The target was the nucleoside diphosphate kinase regulator from Bradyrhizobium.

Target sequence: MHRDRTAEKRPPIAIDANHFAKLSALSLLTRGPIMEVCEYLREELDRAHVLPAETLRPDIVSLGSQVEFREEQTGTVQEIILVYPLDADITRRRVSVLTPVGAALLGLSVNQTISFHTRTGEKRELTVLKVRRAV

Starting minibinder sequence: SEKEQILKFLDVFEEYVEEFEGFDKELRKALKKMIKEEKKNPKDKDKVYKRVKKRSVKILKELGKEGFLLEVNIFIHGAALIAFSPGLYPDPN

Backbone model:
Amino acid sequence: MHRDRTAEKRPPIAIDANHFAKLSALSLLTRGPIMEVCEYLREELDRAHVLPAETLRPDIVSLGSQVEFREEQTGTVQEIILVYPLDADITRRRVSVLTPVGAALLGLSVNQTISFHTRTGEKRELTVLKVRRAV
Amino acid sequence: SEKEQILKFLDVFEEYVEEFEGFDKELRKALKKMIKEEKKNPKDKDKVYKRVKKRSVKILKELGKEGFLLEVNIFIHGAALIAFSPGLYPDPN
């Protein structure tokens, strides 16, 4: 996962205080195929605004959020539930926060787009269309 | 095709098993043997995904290596996203 350099000055994300400690522990997993995702997550958490759940705007993606987003290059619209790794189940569209897509979606709000380049230089963009928070 | 997606899933998971320095030789061998067996009958991607998850947990339990449950789950899910949901995850290489 390569972070889009045009997003270098984005504001810190807002993180639900109920999830911060567990997300921080996950971001410390080292080595192997998930190292880039963990590094990205650690950087975002280090500068995040940690807020009580009741003060987060409802359109901000958090753990448990049902997220509808568009992959801009194909126009494909998909819907997922953002979960912790052990709750992941692709057959139920439950996508782990420790994946490139999951980590990128965390902390985005409706109408925000995140961009990155693949290893082959291809630009990929995801735009959040809807967020439904867990009740 | 679904067969190609299943084989891709298994290939990516095998790559993760080989790349992760935390697995010892015994665990790596057991997981790779299970992956090889699943490649022989690559039908029904949802069933393969669920079976690989279940069999991997069983292998961890049998070897007394449940401490790797988190990593194995992460690798299986990551491989499944690459193989079954390419719009959610760019192809490696």

Nothing was measured in a laboratory, so every structure and outcome here is a computed prediction.

The first candidate, L69V/L88K, was predicted to bind worse than the starting design. Binder position 69 only grazed target L86 with either side chain. The binder's loop residue L88 had rested against target F69 and Q78, whereas lysine merely brushed target R93, and the pose shifted. Putting a charge on a partly hydrophobic patch was the likelier cause.

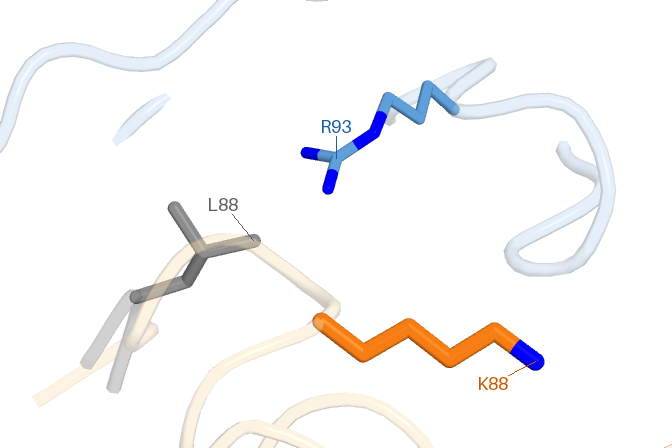
L88K near target R93, with the old binder overlaid on the new pose; in close-ups the old side chain is gray, the new one orange and target residues blue. These views use one predicted model apiece and draw its polar contacts as dashes; only those that persist from model to model count as bonds in the text.

E19D/E21D/N93H left predicted binding essentially unchanged. Binder D21 formed a salt bridge with target R31, while positions 19 and 93 gave up marginal contacts and binder P90 left target F116. The new charge pair brought no net benefit, and the starting design remained the incumbent.

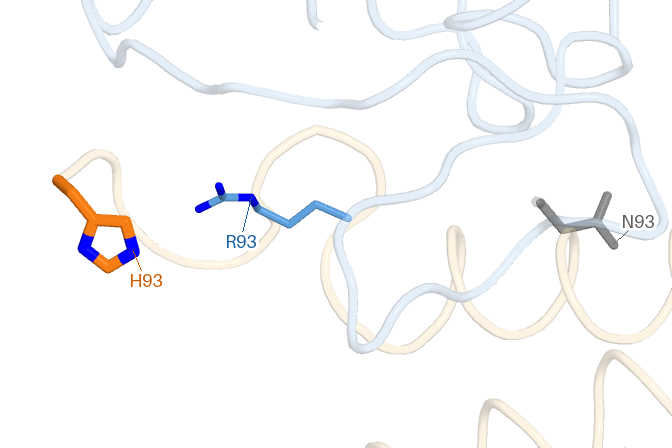
N93H on the binder and R93 on the target, with the old binder overlaid on the new pose.

E19H/Y49E/N93V produced a large predicted loss. Y49, in the binder's third helix, had lain across target D89, I90 and T91. Glutamate kept the hydrogen bond to the I90 backbone but lost that packing and placed a negative charge near D89. Binder D46 and K50 also parted from target T91. Since the other substituted positions had scarcely touched the target, Y49E was the probable culprit.

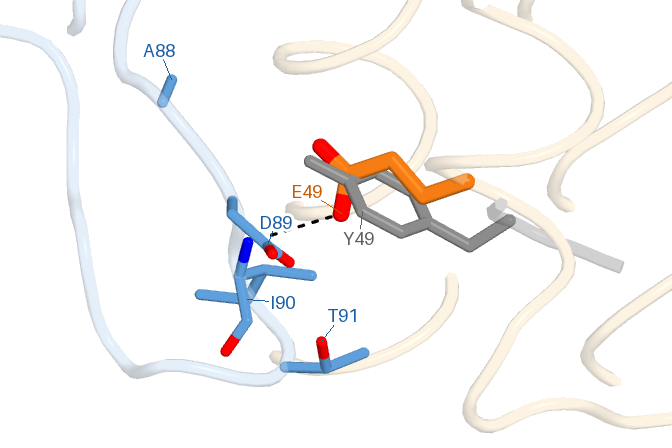
Y49E beside target A88, D89, I90 and T91.

With E21F/L70P, the binder was predicted to bind far worse and could not be placed reliably. Binder E21 had made no consistent contact, but L70, in the fourth helix, had nestled against target L29, P85 and L86. Proline probably both weakened this hydrophobic contact and disturbed the helix.

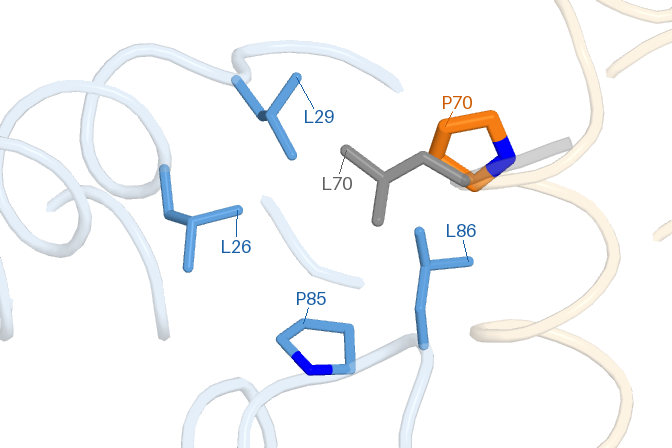
L70P with target L26, L29, P85 and L86.

A predicted loss followed from E21R/F84I/P86D. Binder F84 had leaned on target I90, which the branched isoleucine hardly reached, and neither R21 nor D86 engaged the target. Binder K50 gained a salt bridge with target D89, but Y49 lost its hydrogen bond and binder D46 and Y89 lost their packing. No substitution could be blamed individually.

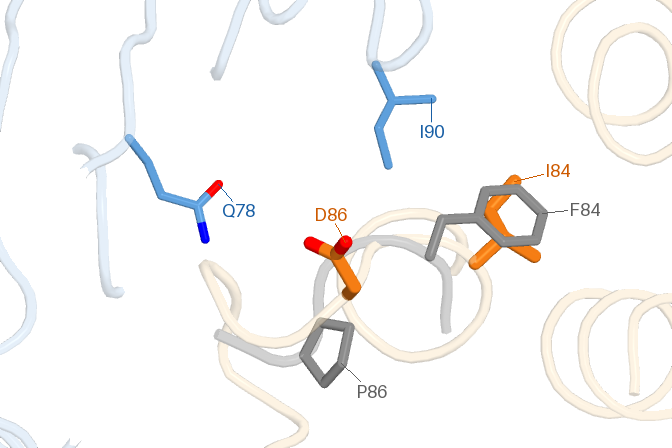
P86D and F84I with target Q78 and I90.

Y49E/K53H gave a large predicted loss and no trustworthy pose. It replaced both the binder's tyrosine over target D89–T91 and the lysine that had hydrogen-bonded to the backbone of target A88. The result again suggested that glutamate was unsuitable beside the acidic D89, although K53H may have contributed.

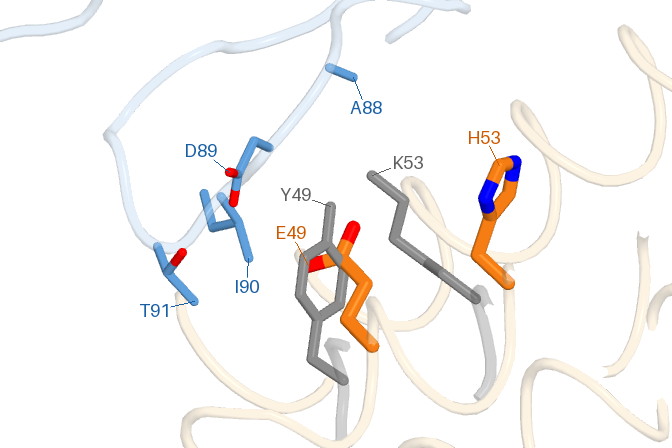
Y49E and K53H with target A88, D89, I90 and T91.

K54E/G78N/F84L was predicted to bind better and became the incumbent. In the binder's fourth helix, G78 had made no steady contact, whereas the asparagine amide could reach the backbone of target L98 and hydrogen-bond to it. Binder L84 preserved the contact with target I90, and position 54 stayed clear of the target. Elsewhere, binder E19 settled against target P33, while Y49 moved its hydrogen bond to target A88 and, with D46, let go of T91. The new bond from N78 was a plausible source of the gain, but it was not tested alone.

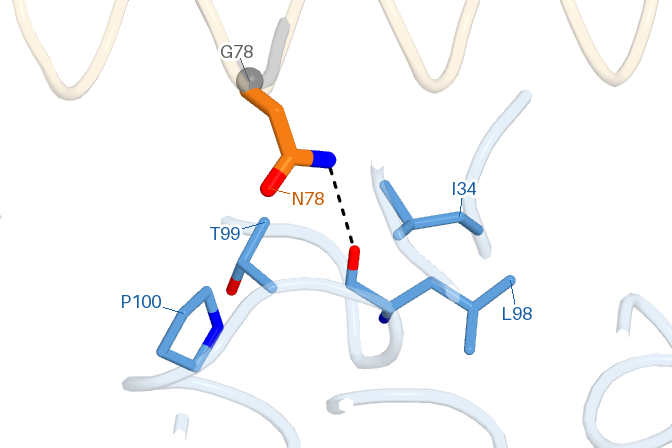
G78N among target I34, L98, T99 and P100.

Relative to this incumbent, F20K/A80E/N93H was a large predicted loss, with an uncertain pose. Binder F20 had touched target P33 and binder A80 had sat against target I90, while N93 had no stable partner. Either new charge could have spoiled a nonpolar contact, and glutamate may also have been too bulky for the alanine's place.

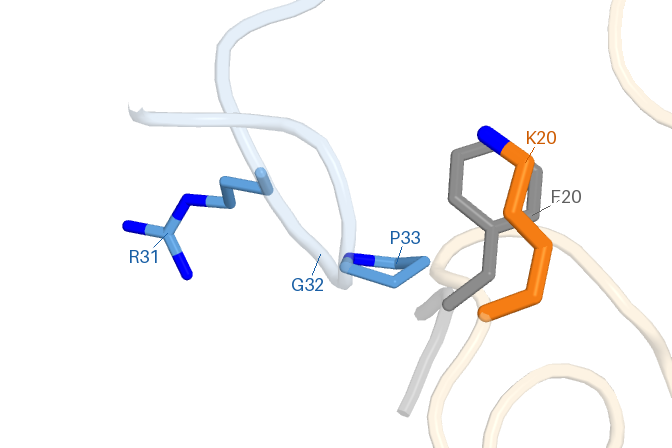
F20K near target R31, G32 and P33, with the variant laid onto the earlier design's pose.

F20L/E21Y/H77I was also predicted to bind far worse, and no dependable complex emerged. It altered the binder's F20 contact with target P33 and removed the acid that paired with target R31. It also replaced binder H77, which had fitted against target A88 and S96 and hydrogen-bonded to the S96 backbone. An isoleucine side chain cannot make that bond, which may explain part of the loss.

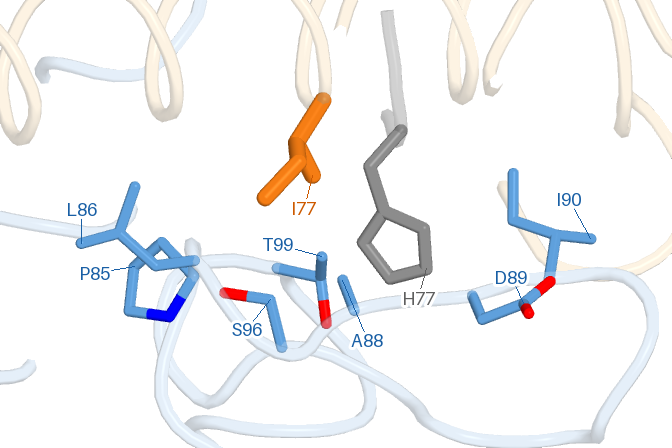
H77I with target P85, L86, A88, D89, I90, S96 and T99.

K53L/E71L/N93L made no appreciable difference to predicted binding and was not retained. Binder L71 and L93 added hydrophobic contacts with target L29 and Y40, respectively, and K50 paired with target D89. Binder position 53 lost what was by then a faint contact with target A88. Extra nonpolar contact at the margins apparently offered little.

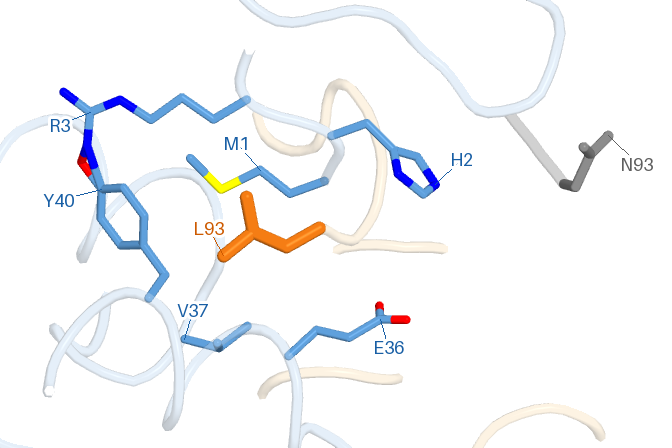
N93L near target E36, V37 and Y40, with the old binder overlaid on the new pose.

The prediction for K53R/L81I was likewise level with the incumbent. Binder R53 hydrogen-bonded to the backbone of target A88, and K50 again paired with target D89. Binder I81 kept the leucine's hydrophobic contacts with target I90 and V95 but lost that with T99. These small changes may have offset one another.

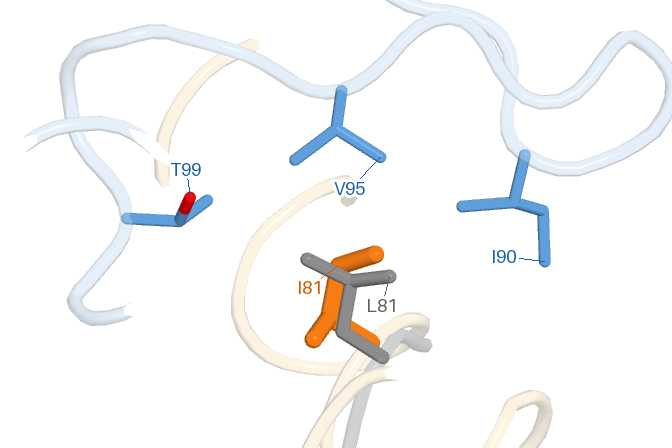
L81I against target I90, V95 and T99.

Y16F/K58E yielded a predicted gain and replaced the incumbent. In the binder's first helix, F16 lay against target P33 just as tyrosine had, only without the hydroxyl, and position 58 had no steady contact before or after. Binder D46 and Y49 regained target T91, and the Y49 hydrogen bond returned from target A88 to I90. The contacts at the substituted positions did not explain the gain.

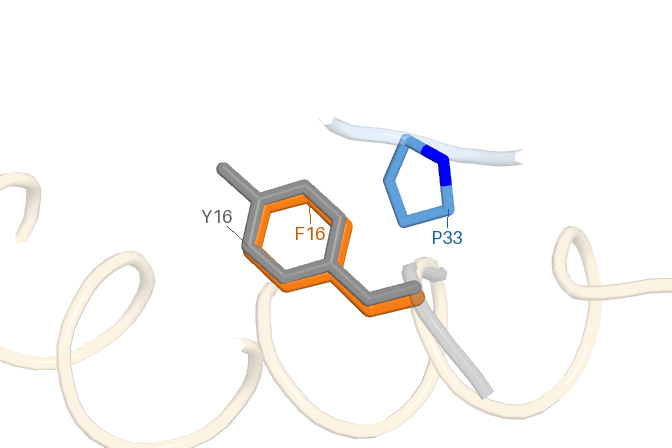
Y16F beside target P33.

F20H/Y49L/P92D incurred a large predicted loss. Binder L49 still touched target I90 but lost D89, T91 and the hydrogen bond, and neighbouring binder residues D46, K50 and K53 lost their contacts too. Binder H20 gained a hydrogen bond to the backbone of target R31, while D92 gave up proline's light contacts with target E122 and R124. Hydrophobicity alone seemed insufficient at position 49.

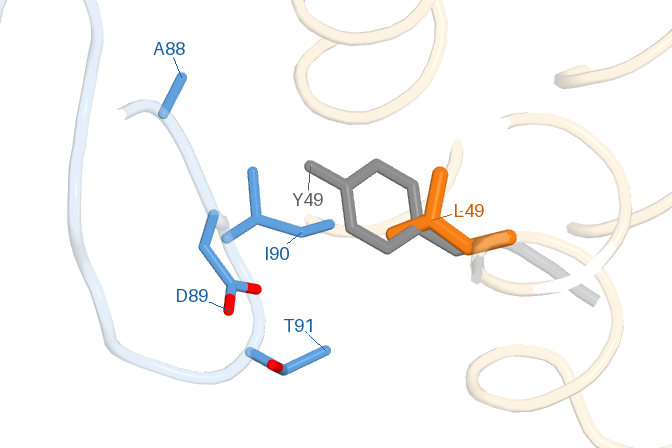
Y49L with target A88, D89, I90 and T91.

E19Y/K53V/F75I was predicted to bind worse. Binder Y19 and I75 both maintained contact with target P33, but V53 could not hydrogen-bond to target A88, and Y49 lost its bond to target I90. Because leucine had been tolerated at position 53 in an earlier incumbent, the missing lysine was an incomplete explanation. Losing the aromatic ring at position 75 may also have mattered.

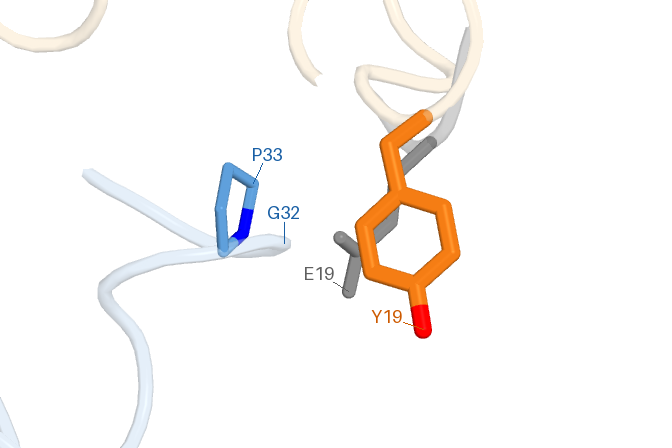
E19Y next to target G32 and P33.

For Y49H/Y89W, the outcome was a predicted loss. Binder W89 rested on target P100 as tyrosine had. Binder H49, however, kept only the packing with target I90, and D46, K50 and K53 again disengaged, while a new salt bridge joined binder D91 to target R119. The resemblance to Y49L suggested that tyrosine's length and hydroxyl helped seat the third helix.

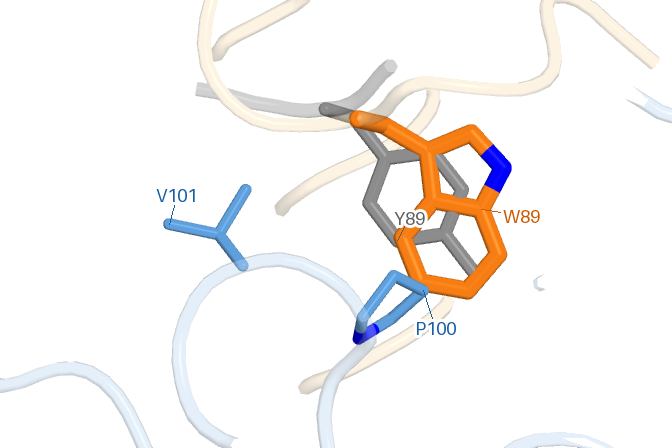
Y89W with target P100 and V101.

F75M/L88V/N93Q was predicted to bind worse than the incumbent. Binder M75 still met target P33, and Q93 remained free of steady contacts. Binder L88 had covered target F69, Q78 and I80, which the shorter valine only skimmed. Together with L88K, this pointed to a need for hydrophobic reach, although F75M could have shared the blame.

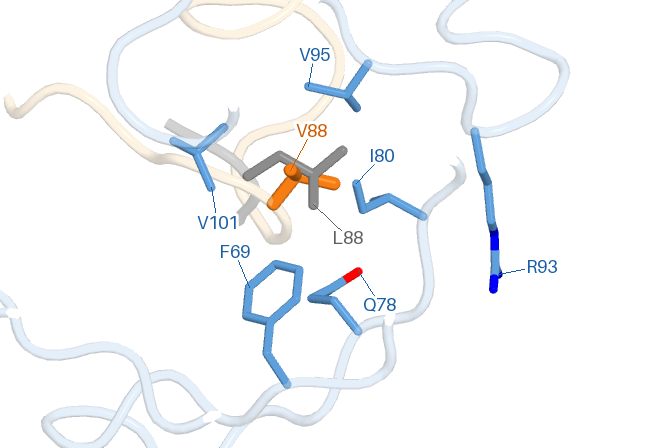
L88V near target F69, Q78, I80 and V95.

D46Y/N73F/N93Q was neutral in the prediction and was set aside. Binder Y46 added target I90 to the existing T91 contact, F73 took over asparagine's contact with target L86, and Q93 remained unengaged. The larger rings were accommodated without evident advantage.

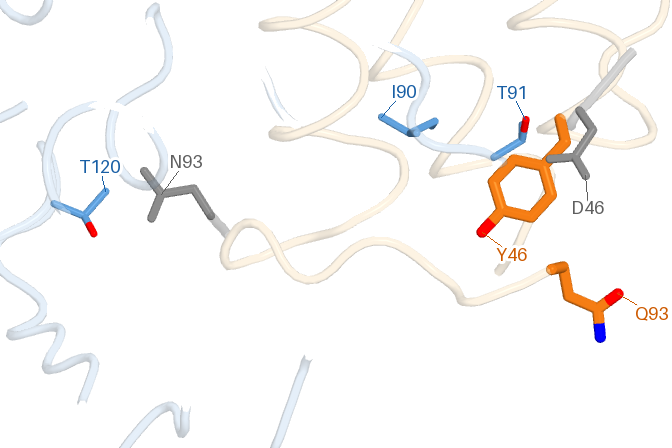
D46Y and N93Q with target I90, T91 and T120.

Predicted binding barely moved with F16Y/E19A/K53R, so the incumbent stood. Binder Y16 kept its contact with target P33, while A19 weakened its own. Binder R53 retained the hydrogen bond to target A88 and added a salt bridge with D89, but binder L88 slipped off target F69. Restoring tyrosine without a net cost left the role of Y16F in the earlier gain uncertain.

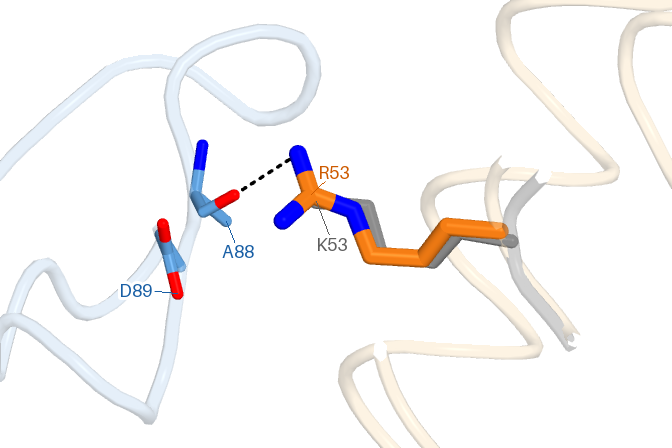
K53R beside target A88 and D89.

E19A/Y49F/L70G led to a large predicted loss, with no reliable placement of the binder. Glycine removed the binder side chain that had contacted target L26, P85 and L86 and probably loosened the helix, while phenylalanine removed the Y49 hydroxyl. E19A had appeared in a neutral candidate, so positions 49 and 70 were the likelier causes, though they could not be separated.

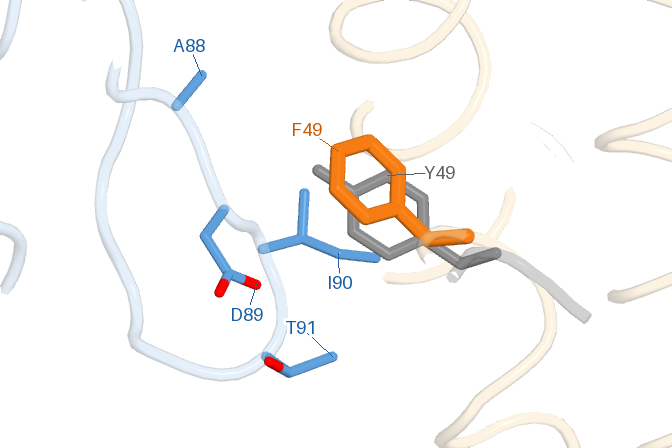
Y49F near target A88, D89, I90 and T91, with the variant laid onto the earlier design's pose.

The best design overall carried Y16F/K54E/K58E/G78N/F84L. It was predicted to bind far better than the starting design, and its interface was modelled with confidence.

Final sequence: SEKEQILKFLDVFEEFVEEFEGFDKELRKALKKMIKEEKKNPKDKDKVYKRVKERSVEILKELGKEGFLLEVNIFIHNAALIALSPGLYPDPN

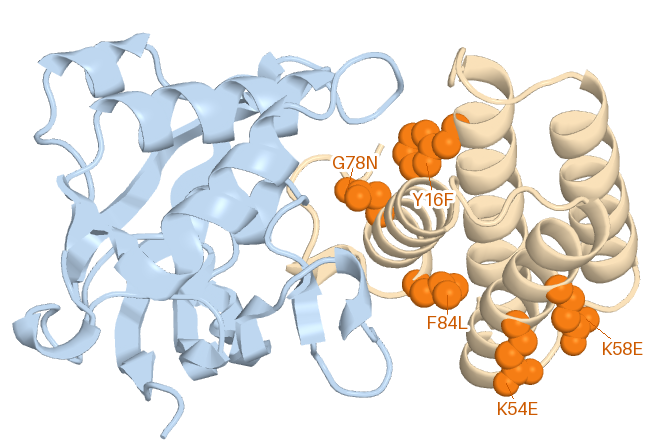
The final complex, with the target in pale blue, the binder in pale orange and side chains that differ from the start as orange spheres.

The predictions favored a binder whose fourth helix laid nonpolar side chains along the target: L70 and I74 around target P85, and A80, L81 and L84 around target I90. Within that helix, binder H77 and N78 supplied polar groups for the backbone of target S96 and L98. Tyrosine was preferred at binder position 49, covering target D89–T91 and hydrogen-bonding to the backbone, with either lysine or arginine at 53 able to reach target A88. Aromatic residues at binder positions 16 and 75 suited target P33, and leucine at binder position 88 suited the patch of target F69, Q78 and I80.

The predictions disfavored replacing binder Y49, especially with an acid beside target D89, as well as proline or glycine at binder position 70 and a shorter or charged residue at 88. Candidates that charged binder position 80, removed H77 or replaced F20 or F75 also fared worse. Added salt bridges and bulk at the edges brought no clear predicted benefit. Because substitutions were always made in combination, these preferences for individual positions remained inferences.